The target was a DUF1040 family protein from Herbaspirillum sp. SJZ107, possibly a single domain of it, and the binder was an antibody Fv.

Target sequence: MPTMRDPARIDEVLKLLREVWTLEPDLRLGQLIYNAARISEPGLSDVFSIEDSSLYKGLARYLEQIQVDRSLKPTNE

Starting design: VH: EVQLQQSGAELVRPGASVKLSCTASGFTLTNYEMHWVKQRPEQGLEWIGRIYAANGDIRYAPKFQDKATITADTSSNTAYLQLSSLTSEDTAVYYCTRILSKSVDIMAYWGQGTTLTVSS VL: DIQMTQTTSSLSASLGDRVTISCRASQDIDISLNWYQQKPDGTVKLLIYYADFVRSGVPSRFSGSGSGTDYSLTISNLEQEDIATYFCQQNDGSSSTFGGGTKVEIK

In silico complex, binder last:
């Protein structure tokens, strides 16, 4: 049987993607997505096969890393 | 830095109500989901509920639906947990928590806890 | 609906030991599992999220593993400051469930 993916995930993924990208606005979107994918799957050679849940978790880790980096600077807001 | 400062210990009688507070510093409370967690002595952690104050979205665990009321005051940057009709089962430490980011619902920041004792 | 089980409620180990704490979910949770440390004074800290992402600032002796229904927290070299109770947690967006906790003591 075909697997139907939950449409509600679209808003969740896009919300997190926007949050991360807003903190790294100089990155191209494809670059941002590739970086997040590598965080979740370090041996990844292409992003075609990554599941949305894995990418989401990679984006969450990426965000945490950015937040830590910014806490070491004088102005973080 | 992100900090959650909770109100002090409470000693109350059965049948009363109590309102516990959690004041945020280092961030604007309305931008993040805030959670409340209960821990009875020598026991595990139980999720009570959450609030996203920006839009008033509140959710409770079924066990706490008729026990707890979660609110927030944006002007004081403070979240509240009100517990009603107190019994000895409500004796516990209560924690407030904030999620990791605006989007990522992982309880990353914890207050110090407030001890509530319900005693006759 | 999802139950999180830590069957070992207490364990004793010596300083320097490798300690493994287990957590089982009642259904597949697809690595949506967090680990928390609660010190004796009540302080709670997030150690690990999404099963194996060690939070920044957490000592490298902590690691997580697992998939599906079975998950583990490992302390590779037990130190005095690691005396605490460790909780696993699953969060499905509408509710959150914690394991019963595993207390680590020095033998």
């Amino acid at each position: 049987m075909p697997t139907m993916r939950d449409p509600a995930r679209i808003d969740e993924v896009l919300k997190l993607l926007r949050e991360v990208w807003t903190l790294e606005p100089d990155l191209r979107l494809g670059q941002l997505i590739y970086n997040a994918a590598r965080i979740s799957e370090p041996g990844l050679s292409d992003v075609f096969s990554i599941e949305d849940s894995s990418l989401y978790k990679g984006l969450a880790r990426y965000l945490e890393q950015i937040q830590v980096d910014r806490s070491l600077k004088p102005t973080n807001e | 830095e992100v900090q959650l400062q909770q109100s002090g210990a409470e000693l109350v009688r059965p049948g009363a109500s109590v309102k516990l507070s959690c004041t945020a510093s280092g961030f604007t409370l309305t931008n993040y989901e805030m959670h409340w967690v209960k821990q009875r002595p020598e026991q595990g952690l139980e999720w009570i509920g959450r609030i996203y104050a920006a839009n008033g979205d509140i959710r409770y665990a079924p066990k706490f639906q008729d026990k707890a009321t979660i609110t927030a005051d944006t002007s004081s940057n403070t979240a509240y947990l009100q517990l009603s009709s107190l019994t000895s089962e409500d004796t516990a430490v209560y924690y407030c928590t904030r999620i990791l980011s605006k989007s990522v619902d992982i309880m990353a920041y914890w207050g110090q806890g407030t001890t509530l004792t319900v005693s006759s | 609906d999802i139950q999180m089980t830590q069957t070992t409620s207490s364990l004793s180990a010596s300083l320097g030991d490798r300690v493994t704490i287990s957590c089982r979910a009642s259904q597949d949770i697809d690595i949506s599992l967090n680990w928390y440390q609660q010190k004796p004074d009540g302080t709670v800290k997030l150690l690990i999220y999404y099963a194996d992402f060690v939070r920044s600032g957490v000592p490298s002796r902590f690691s997580g593993s697992g998939s599906g229904t079975d998950y583990s927290l490992t302390i590779s070299n037990l130190e005095q400051e690691d005396i605490a109770t460790y909780f696993c947690q699953q969060n499905d967006g509408s509710s959150s469930t914690f394991g019963g906790g595993t207390k680590v003591e020095i033998k």

The site lay on target helices and mixed charged residues (Lys15, Glu19, Lys57, Arg61, Glu64) with nonpolar ones (Leu16, Ala60, Leu63). Residues are numbered sequentially along each chain, not by an antibody scheme. All structures and outcomes were computed from models of the interface, and none was measured. Each trial was compared with the incumbent, the best design up to that point.

## Trial 1

Light-chain p.Asp30Asn/p.Phe53Leu replaced a CDR-L1 aspartate salt-bridged to target Lys57 and a CDR-L2 ring lying against target Lys57 and Arg61. The variant ranked far worse and could not be placed reliably on the target. Losing the charge, the ring or both may have been responsible.

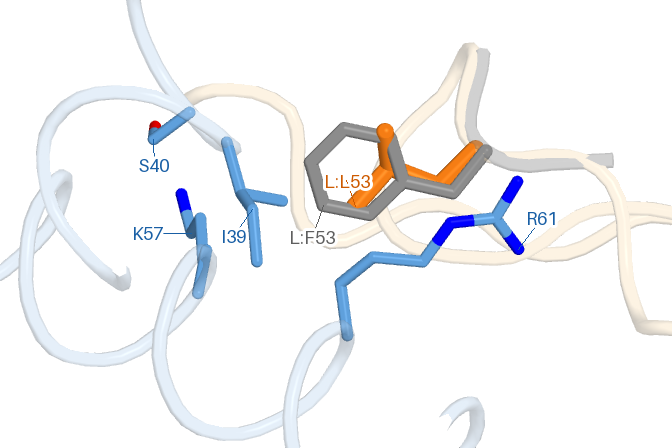
Light-chain p.Phe53Leu is overlaid on the incumbent's pose near target Ser40, Lys57 and Arg61, with the old side chain gray, the new one orange and target residues blue. These views use one predicted model apiece and draw its polar contacts as dashes; the description keeps to bonds found in a majority of the models.

## Trial 2

Heavy-chain p.Ile58Leu altered a CDR-H2 residue with no persistent target contact. Predicted binding was much weaker, and the binding mode became uncertain. The contacts did not explain this.

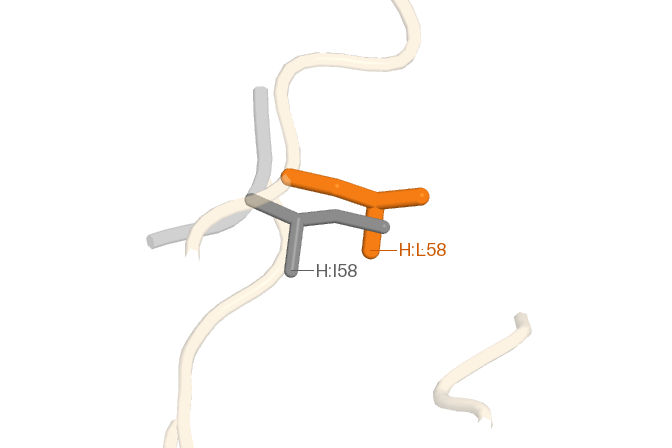
Heavy-chain p.Ile58Leu is shown, with no target residue close enough to draw.

## Trial 3

Light-chain p.Tyr49Arg replaced a framework tyrosine that rested against target Arg61 and Glu64 and hydrogen-bonded to both. The mutation was predicted to destabilize the complex severely, and no dependable pose emerged. A flexible, charged side chain probably could not reproduce the ring's fit between these opposite charges.

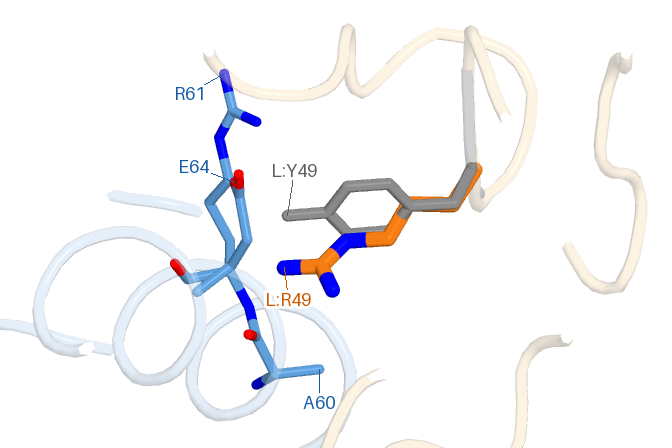
Light-chain p.Tyr49Arg is overlaid on the incumbent's pose near target Ala60, Arg61 and Glu64.

## Trial 4

Heavy-chain p.Leu100Ile/p.Ser103Gly changed CDR-H3, where Leu100 touched target Glu64. Ser103 nestled against target Lys15 and Leu16 and hydrogen-bonded to Lys15, Glu19 and Tyr56. The modelled interface deteriorated sharply, leaving the antibody's placement unresolved. Loss of the serine hydroxyl was a plausible cause, although neither mutation was tested alone.

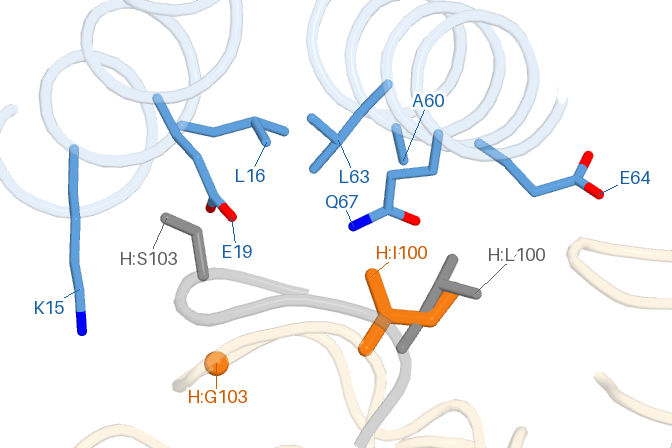
Heavy-chain p.Leu100Ile/p.Ser103Gly is overlaid on the incumbent's pose near target Lys15, Leu16, Glu19 and Glu64.

## Trial 5

Light-chain p.Tyr49Ala shortened the tyrosine contacting target Arg61 and Glu64. It ranked far worse, with no trustworthy binding mode. A methyl group presumably supplied neither the packing surface nor the hydrogen bonds.

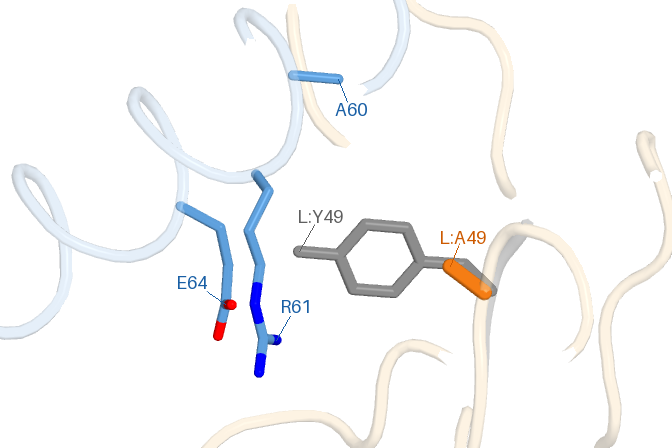
Light-chain p.Tyr49Ala is overlaid on the incumbent's pose beside target Ala60, Arg61 and Glu64.

## Trial 6

Light-chain p.Phe53Trp enlarged the ring lying against target Lys57 and Arg61. This was predicted to impair binding greatly, and the pose became uncertain. The indole may have been too bulky, suggesting that shape mattered as well as aromaticity.

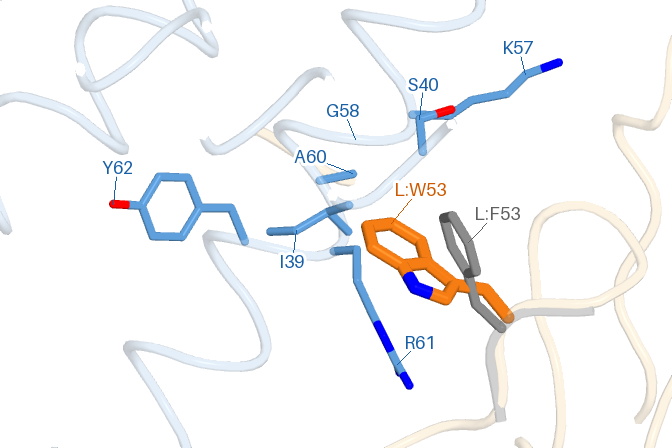
Light-chain p.Phe53Trp is overlaid on the incumbent's pose near target Ile39, Ser40, Lys57 and Arg61.

## Trial 7

Light-chain p.Tyr49Asp put an acid in place of the tyrosine bonded to target Arg61 and Glu64. Predicted binding was far weaker, without a settled pose. Aspartate, like arginine and alanine, lacked the hydroxyl-bearing ring that this position appeared to need.

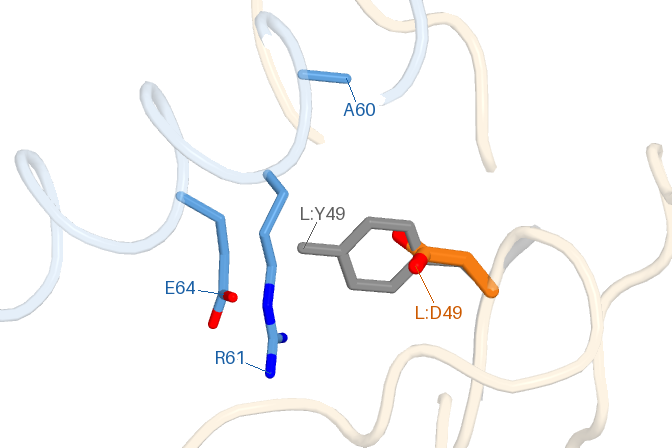
Light-chain p.Tyr49Asp is overlaid on the incumbent's pose next to target Ala60, Arg61 and Glu64.

## Trial 8

Heavy-chain p.Ile99Ser/light-chain p.Ile31Gly replaced a CDR-H3 residue without lasting target contact and a CDR-L1 residue pressed against target Lys57. The pair ranked better and became the incumbent.

Heavy-chain Ser99 made no stable contact, and light-chain Gly31 only grazed target Lys57. Light-chain Phe53 gained packing against target Ser40, while light-chain Asp30 lost its salt bridge. Smaller side chains may have let the loops settle differently, but neither mutation could be credited individually.

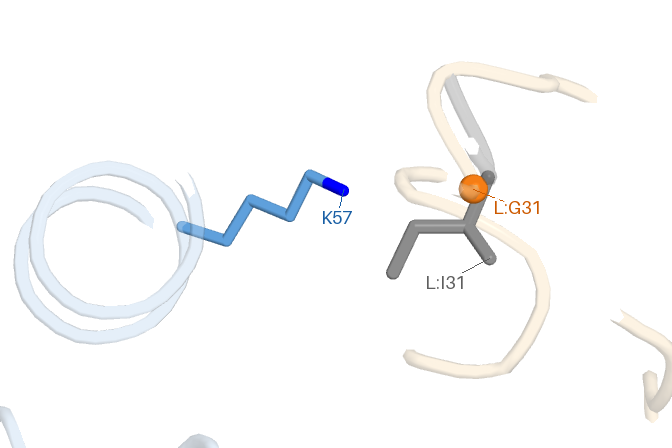
Light-chain p.Ile31Gly is shown with target Lys57.

## Trial 9

Heavy-chain p.Ala54Gly/p.Asn55Glu/p.Leu100Phe was combined with light-chain p.Ser32Asp. In the incumbent, none of these heavy-chain residues held a consistent target contact, and light-chain Ser32 only brushed target Lys57. The modelled interface improved, and all these mutations were carried forward.

Heavy-chain Phe100 packed against target Glu64, and light-chain Asp32 formed a salt bridge with target Lys57. The CDR-H2 replacements still made no regular contact. The added ring surface and charge pairing were likely contributors, though their effects were not separated.

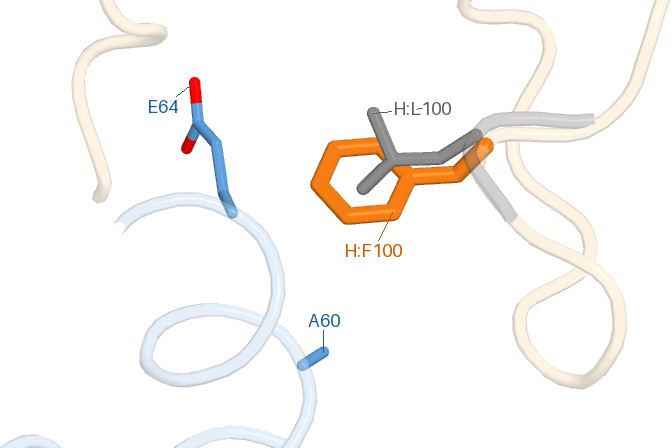
Heavy-chain p.Leu100Phe is shown with target Ala60 and Glu64.

## Trial 10

Heavy-chain p.Tyr52Trp/p.Ser101Asn was combined with light-chain p.Phe53Tyr/p.Arg55Met. Heavy-chain Tyr52 skimmed target Lys15, and heavy-chain Ser101 hydrogen-bonded to target Glu19. Light-chain Phe53 lay against target Ser40, Lys57 and Arg61, while light-chain Arg55 lightly touched target Arg61 and Glu64.

The combination ranked far worse and yielded no reliable pose. Crowding by larger side chains or a lost hydrogen bond could have contributed, but no single mutation could be blamed.

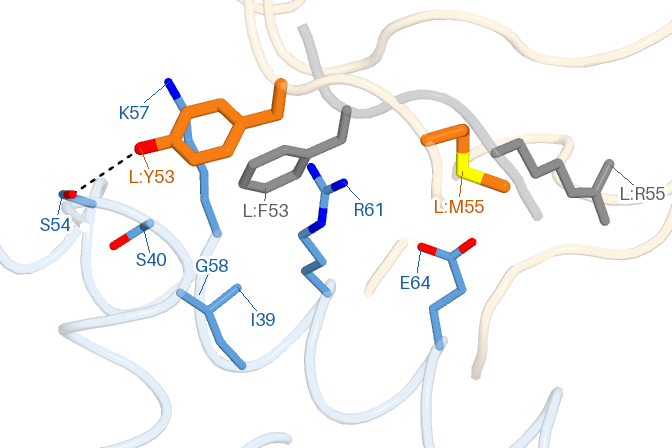
Light-chain p.Phe53Tyr/p.Arg55Met is shown with target Ser40, Lys57, Arg61 and Glu64.

## Trial 11

Heavy-chain p.Phe100Tyr/p.Ser101Asn, together with light-chain p.Asp30Glu/p.Asp32Glu, changed the residues contacting target Glu64, Glu19 and, for both aspartates, Lys57. The set was predicted to destabilize the complex substantially.

Heavy-chain Tyr100 added a hydrogen bond to target Glu64, but heavy-chain Asn101 rested against target Glu19 and Leu63 without serine's hydrogen bond. Light-chain Glu30 kept the backbone bond to target Lys57, Glu32 lost the salt bridge, and Phe53 lost contact with target Ser40. The longer side chains seemed to fit these polar partners poorly, even with charge conserved.

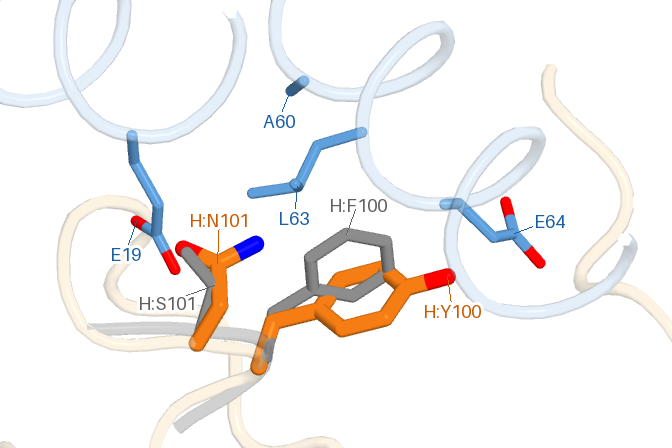
Heavy-chain p.Phe100Tyr/p.Ser101Asn is shown with target Glu19, Ala60, Leu63 and Glu64.

## Trial 12

Light-chain p.Asn91Asp changed a CDR-L3 residue with no sustained target contact. The mutation was predicted to improve binding and joined the incumbent. Asp91 likewise formed no stable contact, so any explanation, such as longer-range attraction to the target's basic residues, was speculative.

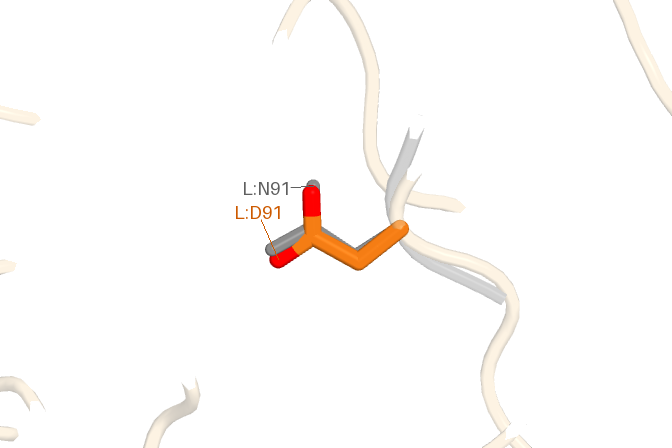
Light-chain p.Asn91Asp is shown, with no target residue near enough to include.

## Trial 13

Light-chain p.Arg55Glu reversed the charge of a CDR-L2 residue in marginal contact with target Arg61 and Glu64. The modelled interface deteriorated greatly, and placement became unreliable. Repulsion from target Glu64 or disturbance of the loop may have been involved.

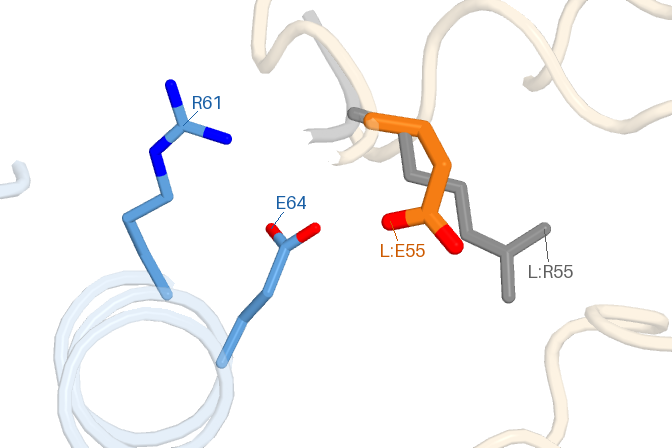
Light-chain p.Arg55Glu is overlaid on the incumbent's pose near target Arg61 and Glu64.

## Trial 14

Heavy-chain p.Thr30Lys/light-chain p.Ser95Pro altered CDR-H1 and CDR-L3 residues that did not regularly touch the target. The ranking was essentially unchanged, and the incumbent stayed. Neither replacement gained a lasting contact. The salt bridge from light-chain Asp32 to target Lys57 disappeared, suggesting that it was not indispensable.

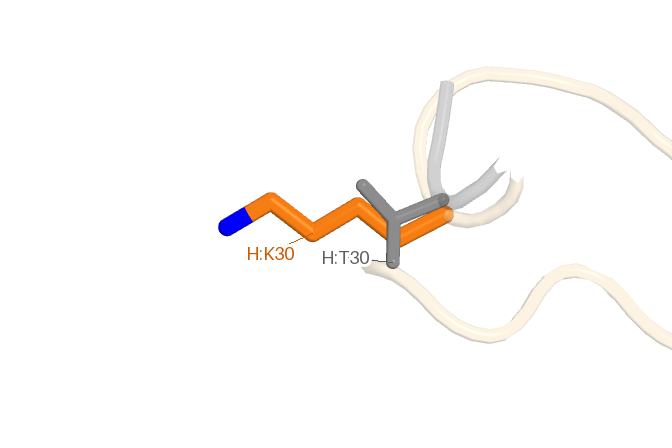
Heavy-chain p.Thr30Lys is shown, with no target residue within drawing range.

## Trial 15

Light-chain p.Tyr50Asn replaced a CDR-L2 ring that lay against target Lys57. Predicted binding was much weaker, with no well-defined pose. The small amide probably offered too little surface to the lysine's hydrocarbon stem.

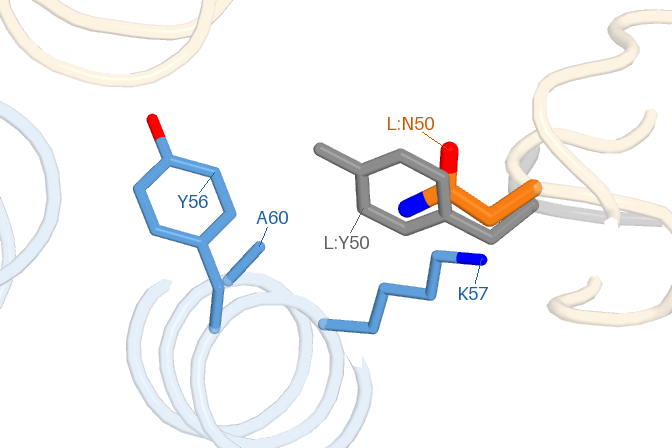
Light-chain p.Tyr50Asn is overlaid on the incumbent's pose near target Tyr56, Lys57 and Ala60.

## Trial 16

Light-chain p.Tyr50Leu exchanged the same ring over target Lys57 for an aliphatic side chain. The variant ranked worse and was not retained.

Leu50 packed against target Lys57 and bonded to it through the backbone, and light-chain Asp52 gained a salt bridge to that lysine. However, light-chain Asp30 and Asp32 lost their bonds to it, and heavy-chain Lys102 lost its backbone bond to target Lys15. Leucine apparently replaced the ring's surface better than asparagine did, but without preserving the surrounding geometry.

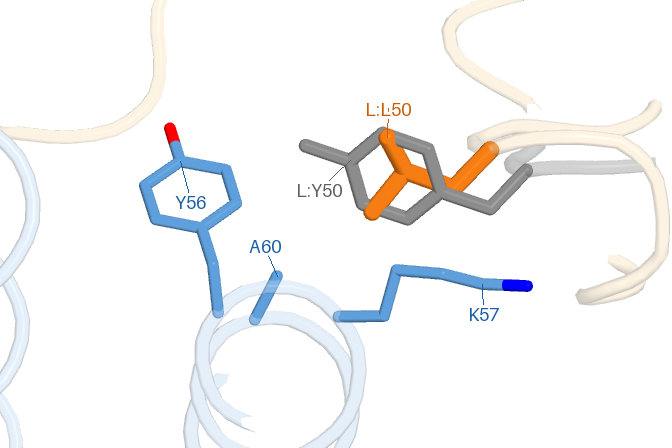
Light-chain p.Tyr50Leu is shown with target Tyr56, Lys57 and Ala60.

## Final design

The best design came from trial 12 and ranked far better than the start, with a confidently predicted interface. It carried heavy-chain p.Ala54Gly/p.Asn55Glu/p.Ile99Ser/p.Leu100Phe and light-chain p.Ile31Gly/p.Ser32Asp/p.Asn91Asp.

Final sequence: VH: EVQLQQSGAELVRPGASVKLSCTASGFTLTNYEMHWVKQRPEQGLEWIGRIYAGEGDIRYAPKFQDKATITADTSSNTAYLQLSSLTSEDTAVYYCTRSFSKSVDIMAYWGQGTTLTVSS VL: DIQMTQTTSSLSASLGDRVTISCRASQDIDGDLNWYQQKPDGTVKLLIYYADFVRSGVPSRFSGSGSGTDYSLTISNLEQEDIATYFCQQDDGSSSTFGGGTKVEIK

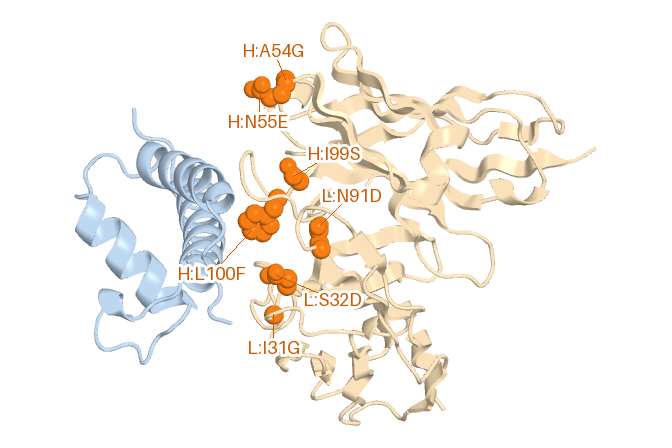
The whole final complex is shown with the target pale blue, the binder pale orange and side chains that differ from the start as orange spheres.

## What the target wants from a binder

On the light chain, the predictions favored aromatic rings against the target's long charged side chains: Tyr49 at target Arg61 and Glu64, Tyr50 at target Lys57, and Phe53 across target Ser40, Lys57 and Arg61. Light-chain Val54 and Ser56 added backbone hydrogen bonds. The best design also placed light-chain Gly31 and Asp32 near target Lys57, and benefited from light-chain Asp91 without direct contact.

On the heavy chain, the favored CDR-H3 presented small hydroxyl side chains, Ser101 and Ser103, to target Glu19, supported by the Lys102 backbone. It set nonpolar Val104 against target Leu16 and Ala60, and Phe100 against target Glu64. Support for these side chains came from contacts and combined mutations only.

The predictions argued against replacing either light-chain tyrosine, enlarging light-chain Phe53, making light-chain position 55 acidic, or exchanging heavy-chain Ile58 for leucine. They also disfavored combinations that altered the heavy-chain serines facing target Glu19 or lengthened the CDR-L1 aspartates.